# Side-chain substitutions in a minibinder against a carrier domain-containing protein

The target was a carrier domain-containing protein from Streptosporangiaceae, or possibly one domain of it.

Target sequence: MTTTTTSGLRMRLAELASAASEQEVGVDEILAAPDSLSALGVTSLALLRLLDAVESEFQVYVDLEENPSLMDNIDDLAAYITESSPEPV

Starting binder sequence: SRRRKIRKRRLRRILLRELLEEFEEERRAIKASGKGSKAARAELDAIVKKKFQKLLEIVAKVD

Predicted structure:
Amino acid sequence: MTTTTTSGLRMRLAELASAASEQEVGVDEILAAPDSLSALGVTSLALLRLLDAVESEFQVYVDLEENPSLMDNIDDLAAYITESSPEPV
Amino acid sequence: SRRRKIRKRRLRRILLRELLEEFEEERRAIKASGKGSKAARAELDAIVKKKFQKLLEIVAKVD
Repeated sequence: MTTTTTSGLRMRLAELASAASEQEVGVDEILAAPDSLSALGVTSLALLRLLDAVESEFQVYVDLEENPSLMDNIDDLAAYITESSPEPV
Repeated sequence: SRRRKIRKRRLRRILLRELLEEFEEERRAIKASGKGSKAARAELDAIVKKKFQKLLEIVAKVD
């Protein structure tokens, strides 16, 4: 059981975002202020790394044409992943 | 169609991986040189944004 709850998914996304930033932005910083990764200093290159990591781990397609700011907010991204994946029972 | 969606998704992943690999080399070169001014980082960020926008346009044109 790695990402079966909303809180677990938020934690995992924060870990992925921190790794994508090469730990320049910490997991604790992201969890404390999830409004905008850009505001925390996450670069565009890091956001694209996060996109690749999310699609690979969760086997989803993130449609940025319909949701252009989706990668900037991990709570919005978590909701998107939940809607795109089969619901755990 | 479903086939068109699958082709677009595969293309977007390929192009994204190529873009990331391209900038990994540039990032390493900047890190090795010790060059990290705020202006240089902002310029790189703008270039990445522009290249990704072009990537999405290419993907959108696949039939």

All structures and effects on binding were computed predictions, not measurements.

## Mutant 1

With L19T, K49H and F52A, the binder came out behind the starting design, the initial reference, in the prediction. Binder F52 had rested against target L48, L51 and L64, whereas alanine lay near S44, L45 and L48. H49 exchanged target S44 for T43 and L45, and T19 lost a marginal contact with target L48. Poorer coverage of the target's leucines was a plausible cost.

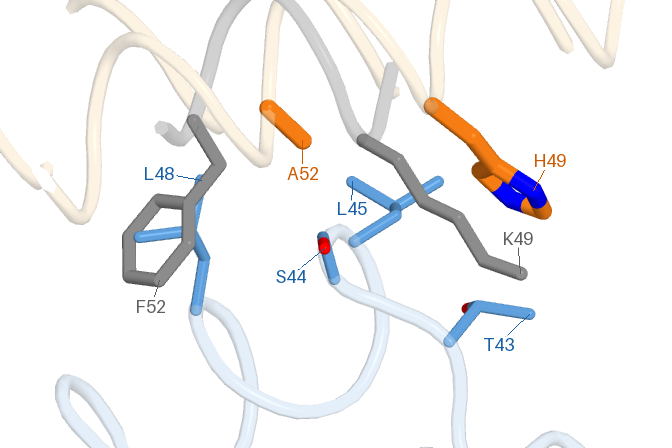
F52A and K49H near target T43, S44, L45 and L48, with the old binder overlaid on the new pose (old side chains gray, new orange, target residues blue). The close-ups each come from a single predicted structure, whose polar contacts are dashed; some don't hold up in repeat predictions, and the text doesn't count them.

## Mutant 2

R12W, R17M, R27N and F52N were predicted to impair binding severely. In the reference, the three arginines formed salt bridges with target E55, D52 and E22, respectively. The mutant could not be placed reliably, so its contacts were unknown, but losing these charges along with a hydrophobic ring probably removed too much complementarity.

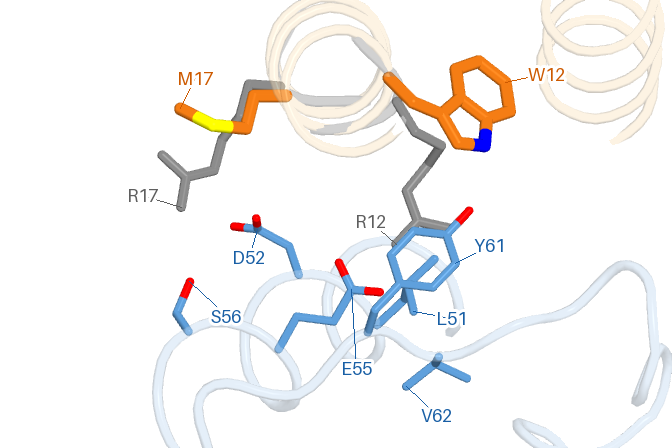
R17M and R12W, overlaid on the reference pose, near target D52, E55, S56 and Y61.

## Mutant 3

Predicted affinity decreased sharply with R9S, R12Q, R17K and L20Y. Binder S9 and Q12 stayed against target Y61, and Y20 hydrogen-bonded to target R49. However, neutral Q12 could not keep the salt bridge to target E55, and K17 disengaged from target D52 and S56. New contacts elsewhere apparently did not compensate.

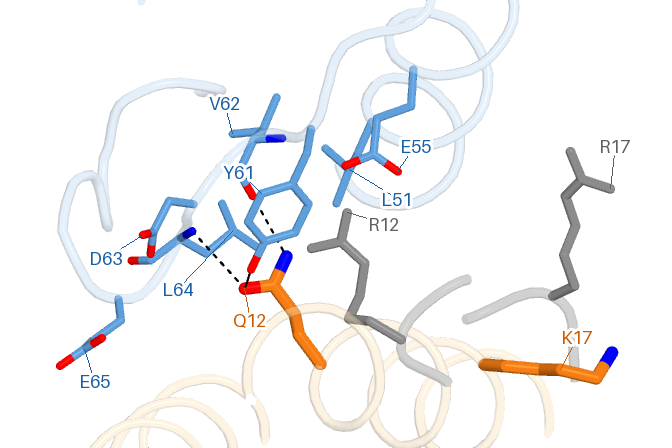
R12Q and R17K with target E55, Y61, V62 and L64.

## Mutant 4

The combination of L16Q, L20I and V48A was predicted to be highly damaging. Binder L16 had fitted against target L48, L51 and D52; glutamine bonded to the L48 backbone but put a polar amide among leucines. A48 no longer reached target S44 and L45, while I20 retained hydrophobic contact. Positions 16 and 48 thus seemed the likelier liabilities.

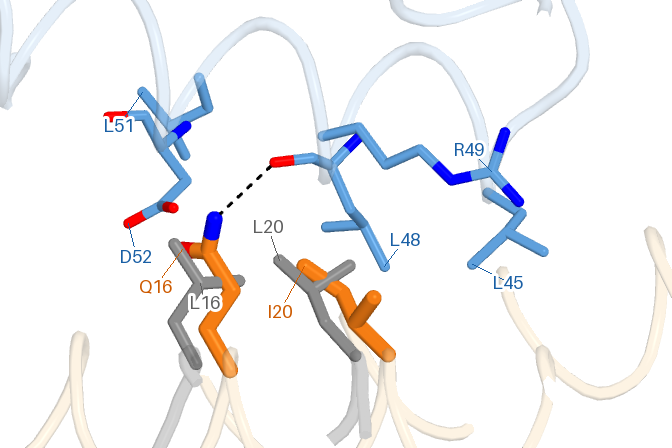
L20I and L16Q beside target L45, L48, R49, L51 and D52.

## Mutant 5

R9L, R13K, L20Y and R27K were predicted to weaken binding. Binder K13 took over the bonds to target D52 and S56 from R17, and Y20 added backbone hydrogen bonds. Meanwhile, L9 moved from target Y61 to the charged E55, a poorer partner for leucine, and K27 lost the salt bridge to target E22.

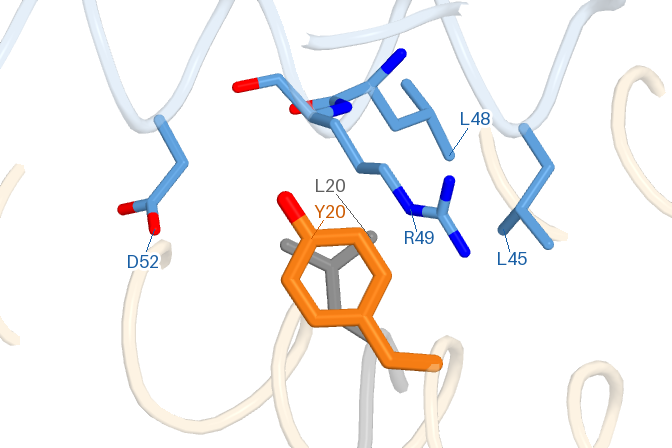
L20Y among target L45, L48, R49 and D52.

## Mutant 6

The mutant carrying R13F, L16A and R17Q came out behind in the prediction. A16 only grazed target L48, where leucine had also covered L51 and D52, and Q17 gave up the bonds to target D52 and S56. F13 remained peripheral, so it probably offered little in return for the thinner packing.

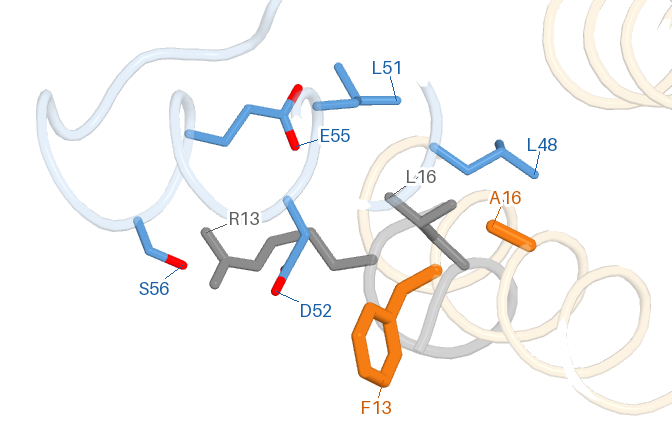
L16A and R13F near target L48, L51, D52 and E55.

## Mutant 7

A large decrease in predicted affinity followed R12F, V48Y and F52L. No dependable binding geometry emerged. Phenylalanine could not reproduce the salt bridge from binder R12 to target E55, and tyrosine may have been too bulky for valine's place against target S44 and L45.

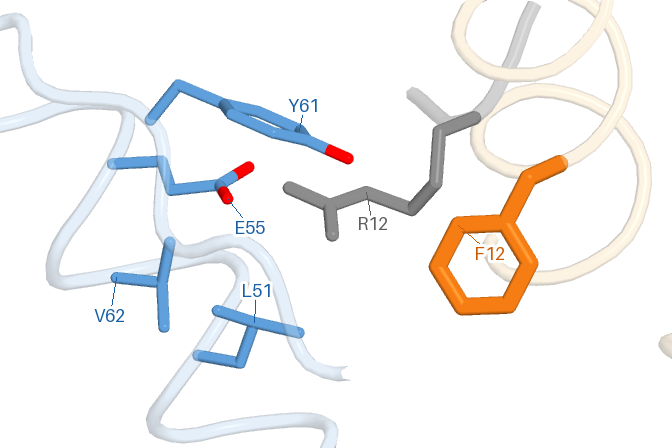
R12F with target L51, E55, Y61 and V62.

## Mutant 8

R17K, L20Y and F52V were predicted to be tolerated, with essentially no change, and were not carried forward. K17 lost target D52 and S56, and V52 kept only target L48. In possible compensation, Y20 hydrogen-bonded to target R49, and binder L56 reached target L64. Neither R17 nor an aromatic residue at position 52 was indispensable in this setting.

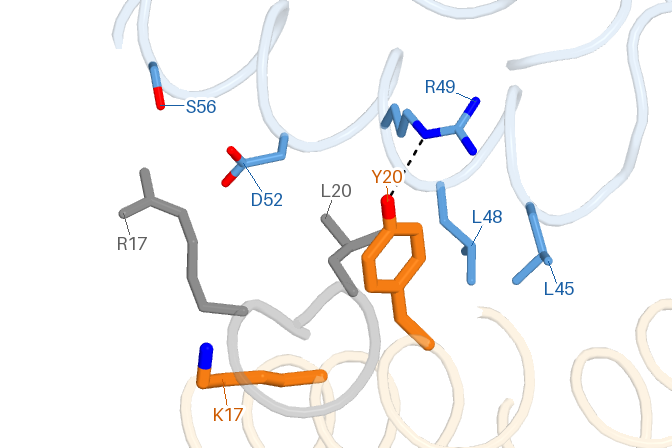
L20Y and R17K beside target L45, L48, R49, D52 and S56.

## Mutant 9

Together, L20Q, D45A and K49Y were predicted to weaken binding greatly. The mutant's position on the target was uncertain. Binder D45 had hydrogen-bonded to both the backbone and side chain of target S44, which alanine's methyl group cannot do, and glutamine was presumably less suited than leucine to covering target L48.

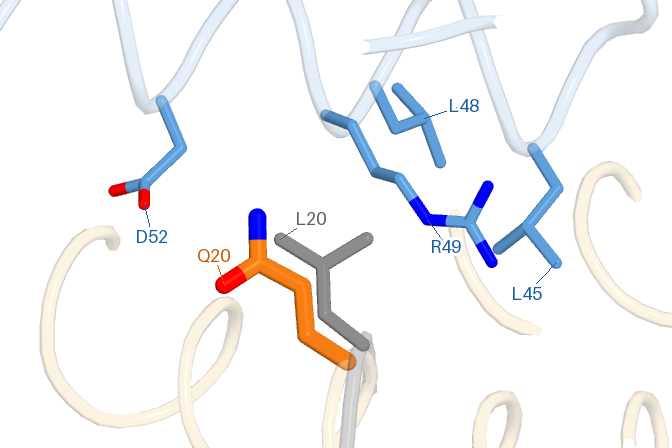
L20Q, overlaid on the reference pose, near target L45, L48, R49 and D52.

## Mutant 10

I14R, R27Q, K35L and Q53A left predicted affinity about unchanged, and the reference was retained. Only position 27 engaged the target. Arginine there had paired with target E22 but lay near the like-charged R49, whereas glutamine hydrogen-bonded to R49. Relief of this repulsion may have balanced the loss of that pairing and of binder E24's salt bridge to R49.

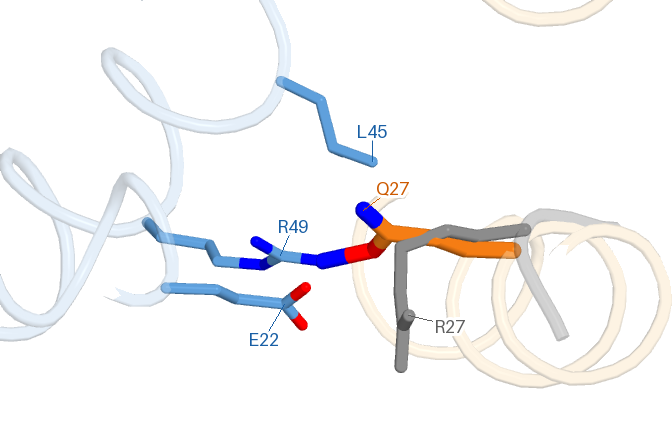
R27Q with target E22, L45 and R49.

## Mutant 11

R17S, E24D and F52A were predicted to impair binding. Binder D24 preserved the salt bridge to target R49, but S17 lost target D52 and S56, and A52 lost target L51 and L64. Mutant 8 had similar losses, so the absence of replacement contacts here may explain the difference.

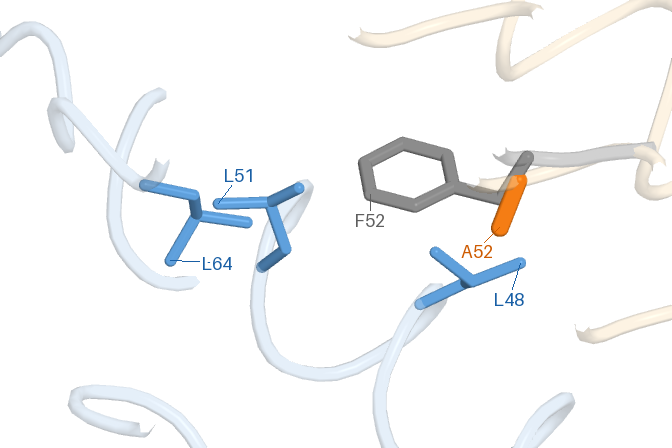
F52A beside target L48, L51 and L64.

## Mutant 12

With R12E, L16R, L20K and D45S, the binder fell far behind in the prediction. R16 and K20 formed salt bridges with target E55 and D52, but these merely replaced those from binder R12 and R17. E12 approached the like-charged target D63, and S45 bonded to target S44 only through the latter's backbone. Placing charges against target L48 was probably a further cost.

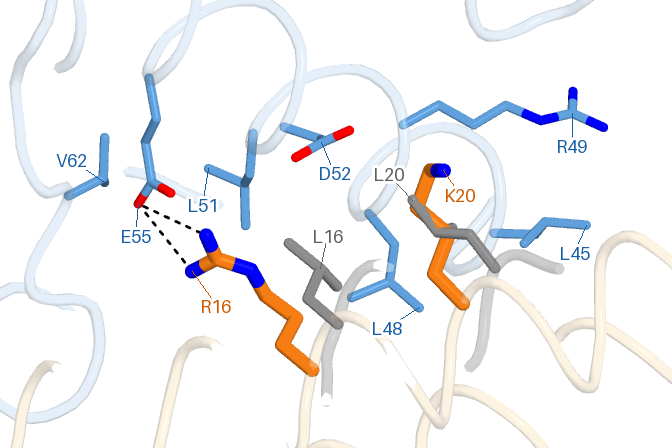
L20K and L16R near target L48, L51, D52 and E55.

## Mutant 13

F23I, R27D and F52W were predicted to improve binding, and this mutant became the reference. D27 turned the repulsion with target R49 into a salt bridge, although it lay near the acidic target E22. I23 maintained contact with target L45, and W52 offered a larger ring to target L48, L51 and L64. Binder R41 also paired with target E24. Both charge matching and greater burial may have contributed.

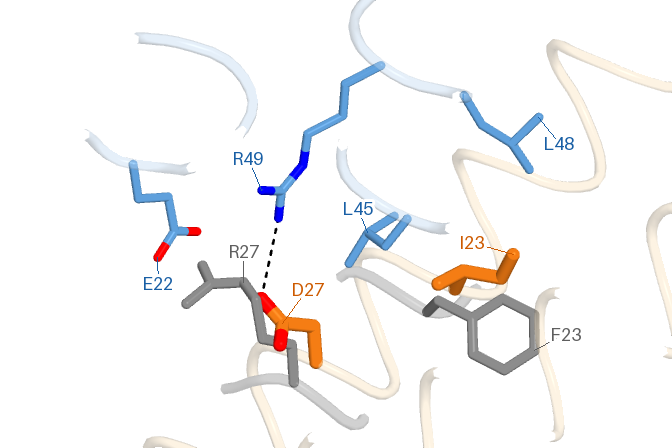
R27D and F23I with target E22, L45, L48 and R49.

## Mutant 14

Predicted affinity decreased when E24D, D27Q, S33A and V59I were introduced into the new reference. Binder D24 still paired with target R49, while A33 and I59 had little or no contact. Q27 replaced its salt bridge with hydrogen bonds to target E22 and R49, suggesting that an amide served less well than aspartate here.

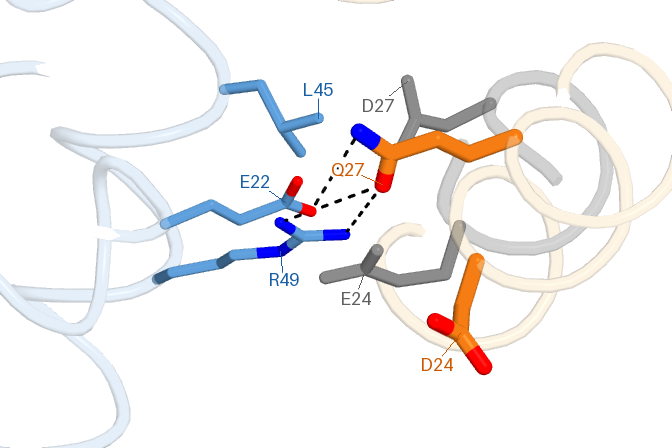
D27Q and E24D beside target E22, L45 and R49.

## Mutant 15

I6L, D27Q and W52F were predicted to be damaging. Position 6 did not engage the target, Q27 again exchanged a salt bridge for hydrogen bonds, and F52 touched target L48 and L64 but missed L51. Tryptophan may have spanned this patch better, although its effect was not separated from that of position 27.

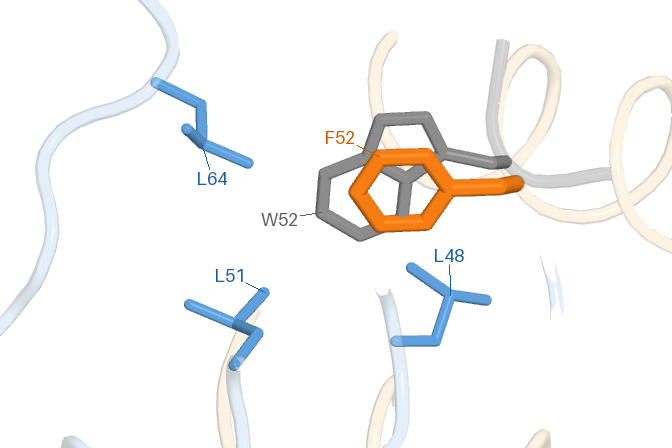
W52F against target L48, L51 and L64.

## Mutant 16

The substitutions R13D, R41H, D45Q and K49D were predicted to weaken binding. D13 left target Y61 and lay near the like-charged E55, while H41 lost the salt bridge to target E24. Q45 and D49 both hydrogen-bonded to target S44, but binder L16 and V48 lost packing against target L48 and L45, respectively. Removing positive charge probably suited this largely acidic surface poorly.

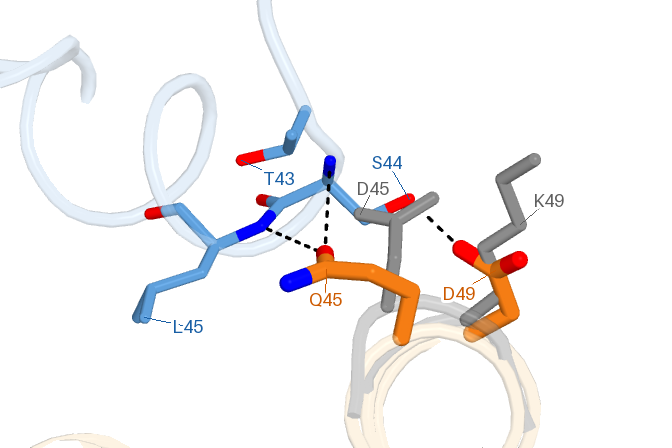
D45Q and K49D near target T43, S44 and L45.

## Mutant 17

R13A, R17Y, L20V and D45Q put the binder far behind the reference in the prediction. A13 and Y17 lost target Y61 and D52, respectively, and Q45 bonded only to the target backbone. The shorter V20 scarcely reached target L48, from which binder L16 also withdrew, plausibly leaving this central leucine poorly covered.

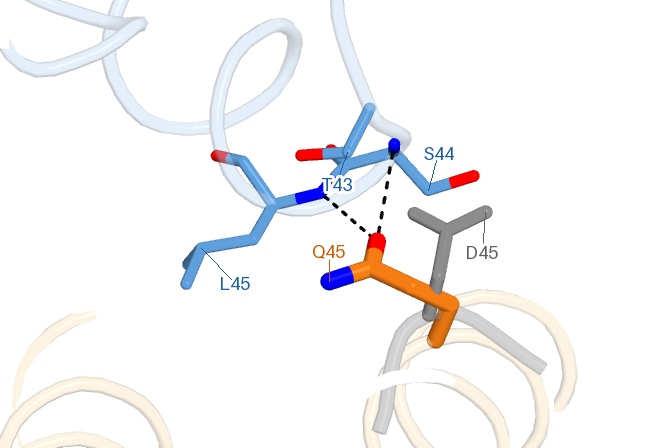
D45Q with target T43, S44 and L45.

## Mutant 18

Predicted affinity increased with L20I, I23M, E24S and K35L, which were all carried into the reference. I20 kept target L48 and R49 but not D52, M23 stayed against target L45, and L35 made no contact. Target R49 lost its salt bridges to binder positions 24 and 27 and hydrogen-bonded to S24 instead. Binder K31 escaped repulsion by R49 and paired with target E24, which may have helped, though the contacts did not clearly explain the gain.

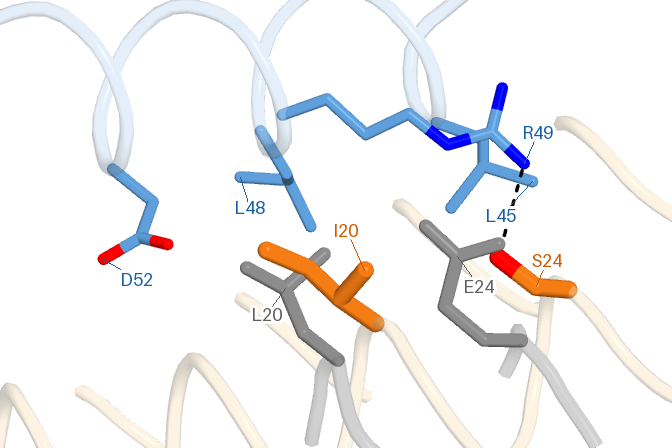
L20I and E24S beside target L45, L48, R49 and D52.

## Mutant 19

L16G, R17Q, M23K and D45L were predicted to impair binding drastically. No reliable complex was obtained. Glycine removed the side chain covering target L48 and L51 and may have destabilized the binder's first helix. Leucine could not reproduce D45's hydrogen bonds to target S44, Q17 lacked the charge to pair with target D52, and K23 introduced one where methionine had met target L45.

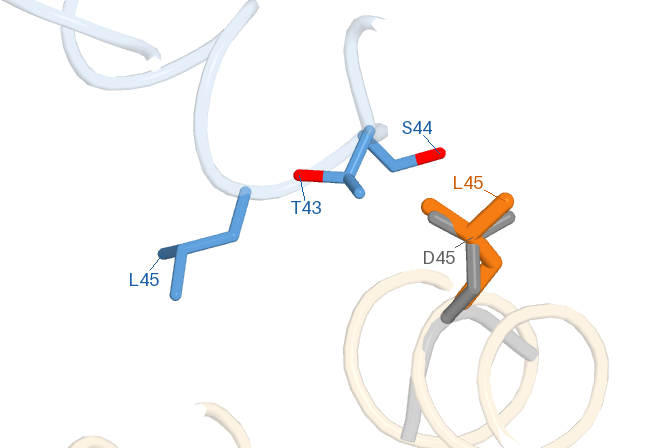
D45L, overlaid on the reference pose, near target T43, S44 and L45.

## The final design and the target's preferences

Mutant 18 was the best design and came out far ahead of the start in the prediction, with a confidently modelled interface. It carried L20I, F23M, E24S, R27D, K35L and F52W.

Final binder sequence: SRRRKIRKRRLRRILLRELIEEMSEEDRAIKASGLGSKAARAELDAIVKKKWQKLLEIVAKVD

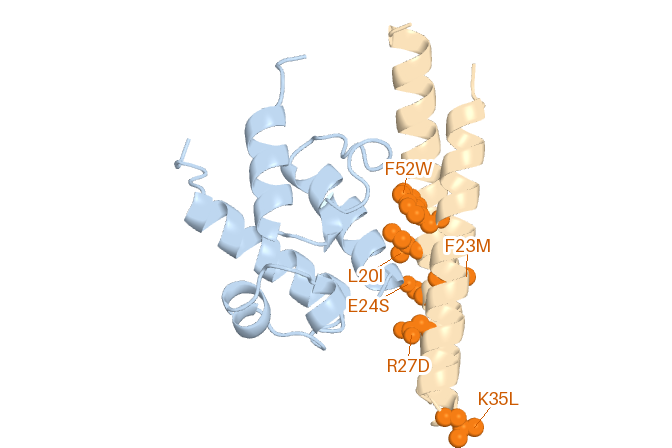
The final complex, with the target pale blue, the binder pale orange and side chains that differ from the start as orange spheres.

Because substitutions were always combined, preferences at single positions remained inferences. The predictions favored hydrophobic cover for target L45, L48, L51 and L64. The binder's first helix supplied leucine at 16, isoleucine or leucine at 20 and a nonpolar residue such as methionine at 23. Its second helix supplied valine at 48 and, preferably, tryptophan at 52.

Around this core, they favored binder R12 against target E55 and Y61, binder D45 bonded to target S44 and, less strictly, binder R17 paired with target D52. Near target R49, the best combination was serine at 24 and aspartate at 27, with binder K31 meeting target E22 and E24.

The predictions argued against small or polar residues at 16, valine, glutamine or lysine at 20, and acidic residues at 12 or 13. Every mutant that replaced binder R12, L16, D45 or V48 had lower predicted affinity, even when it gained hydrogen bonds or salt bridges elsewhere.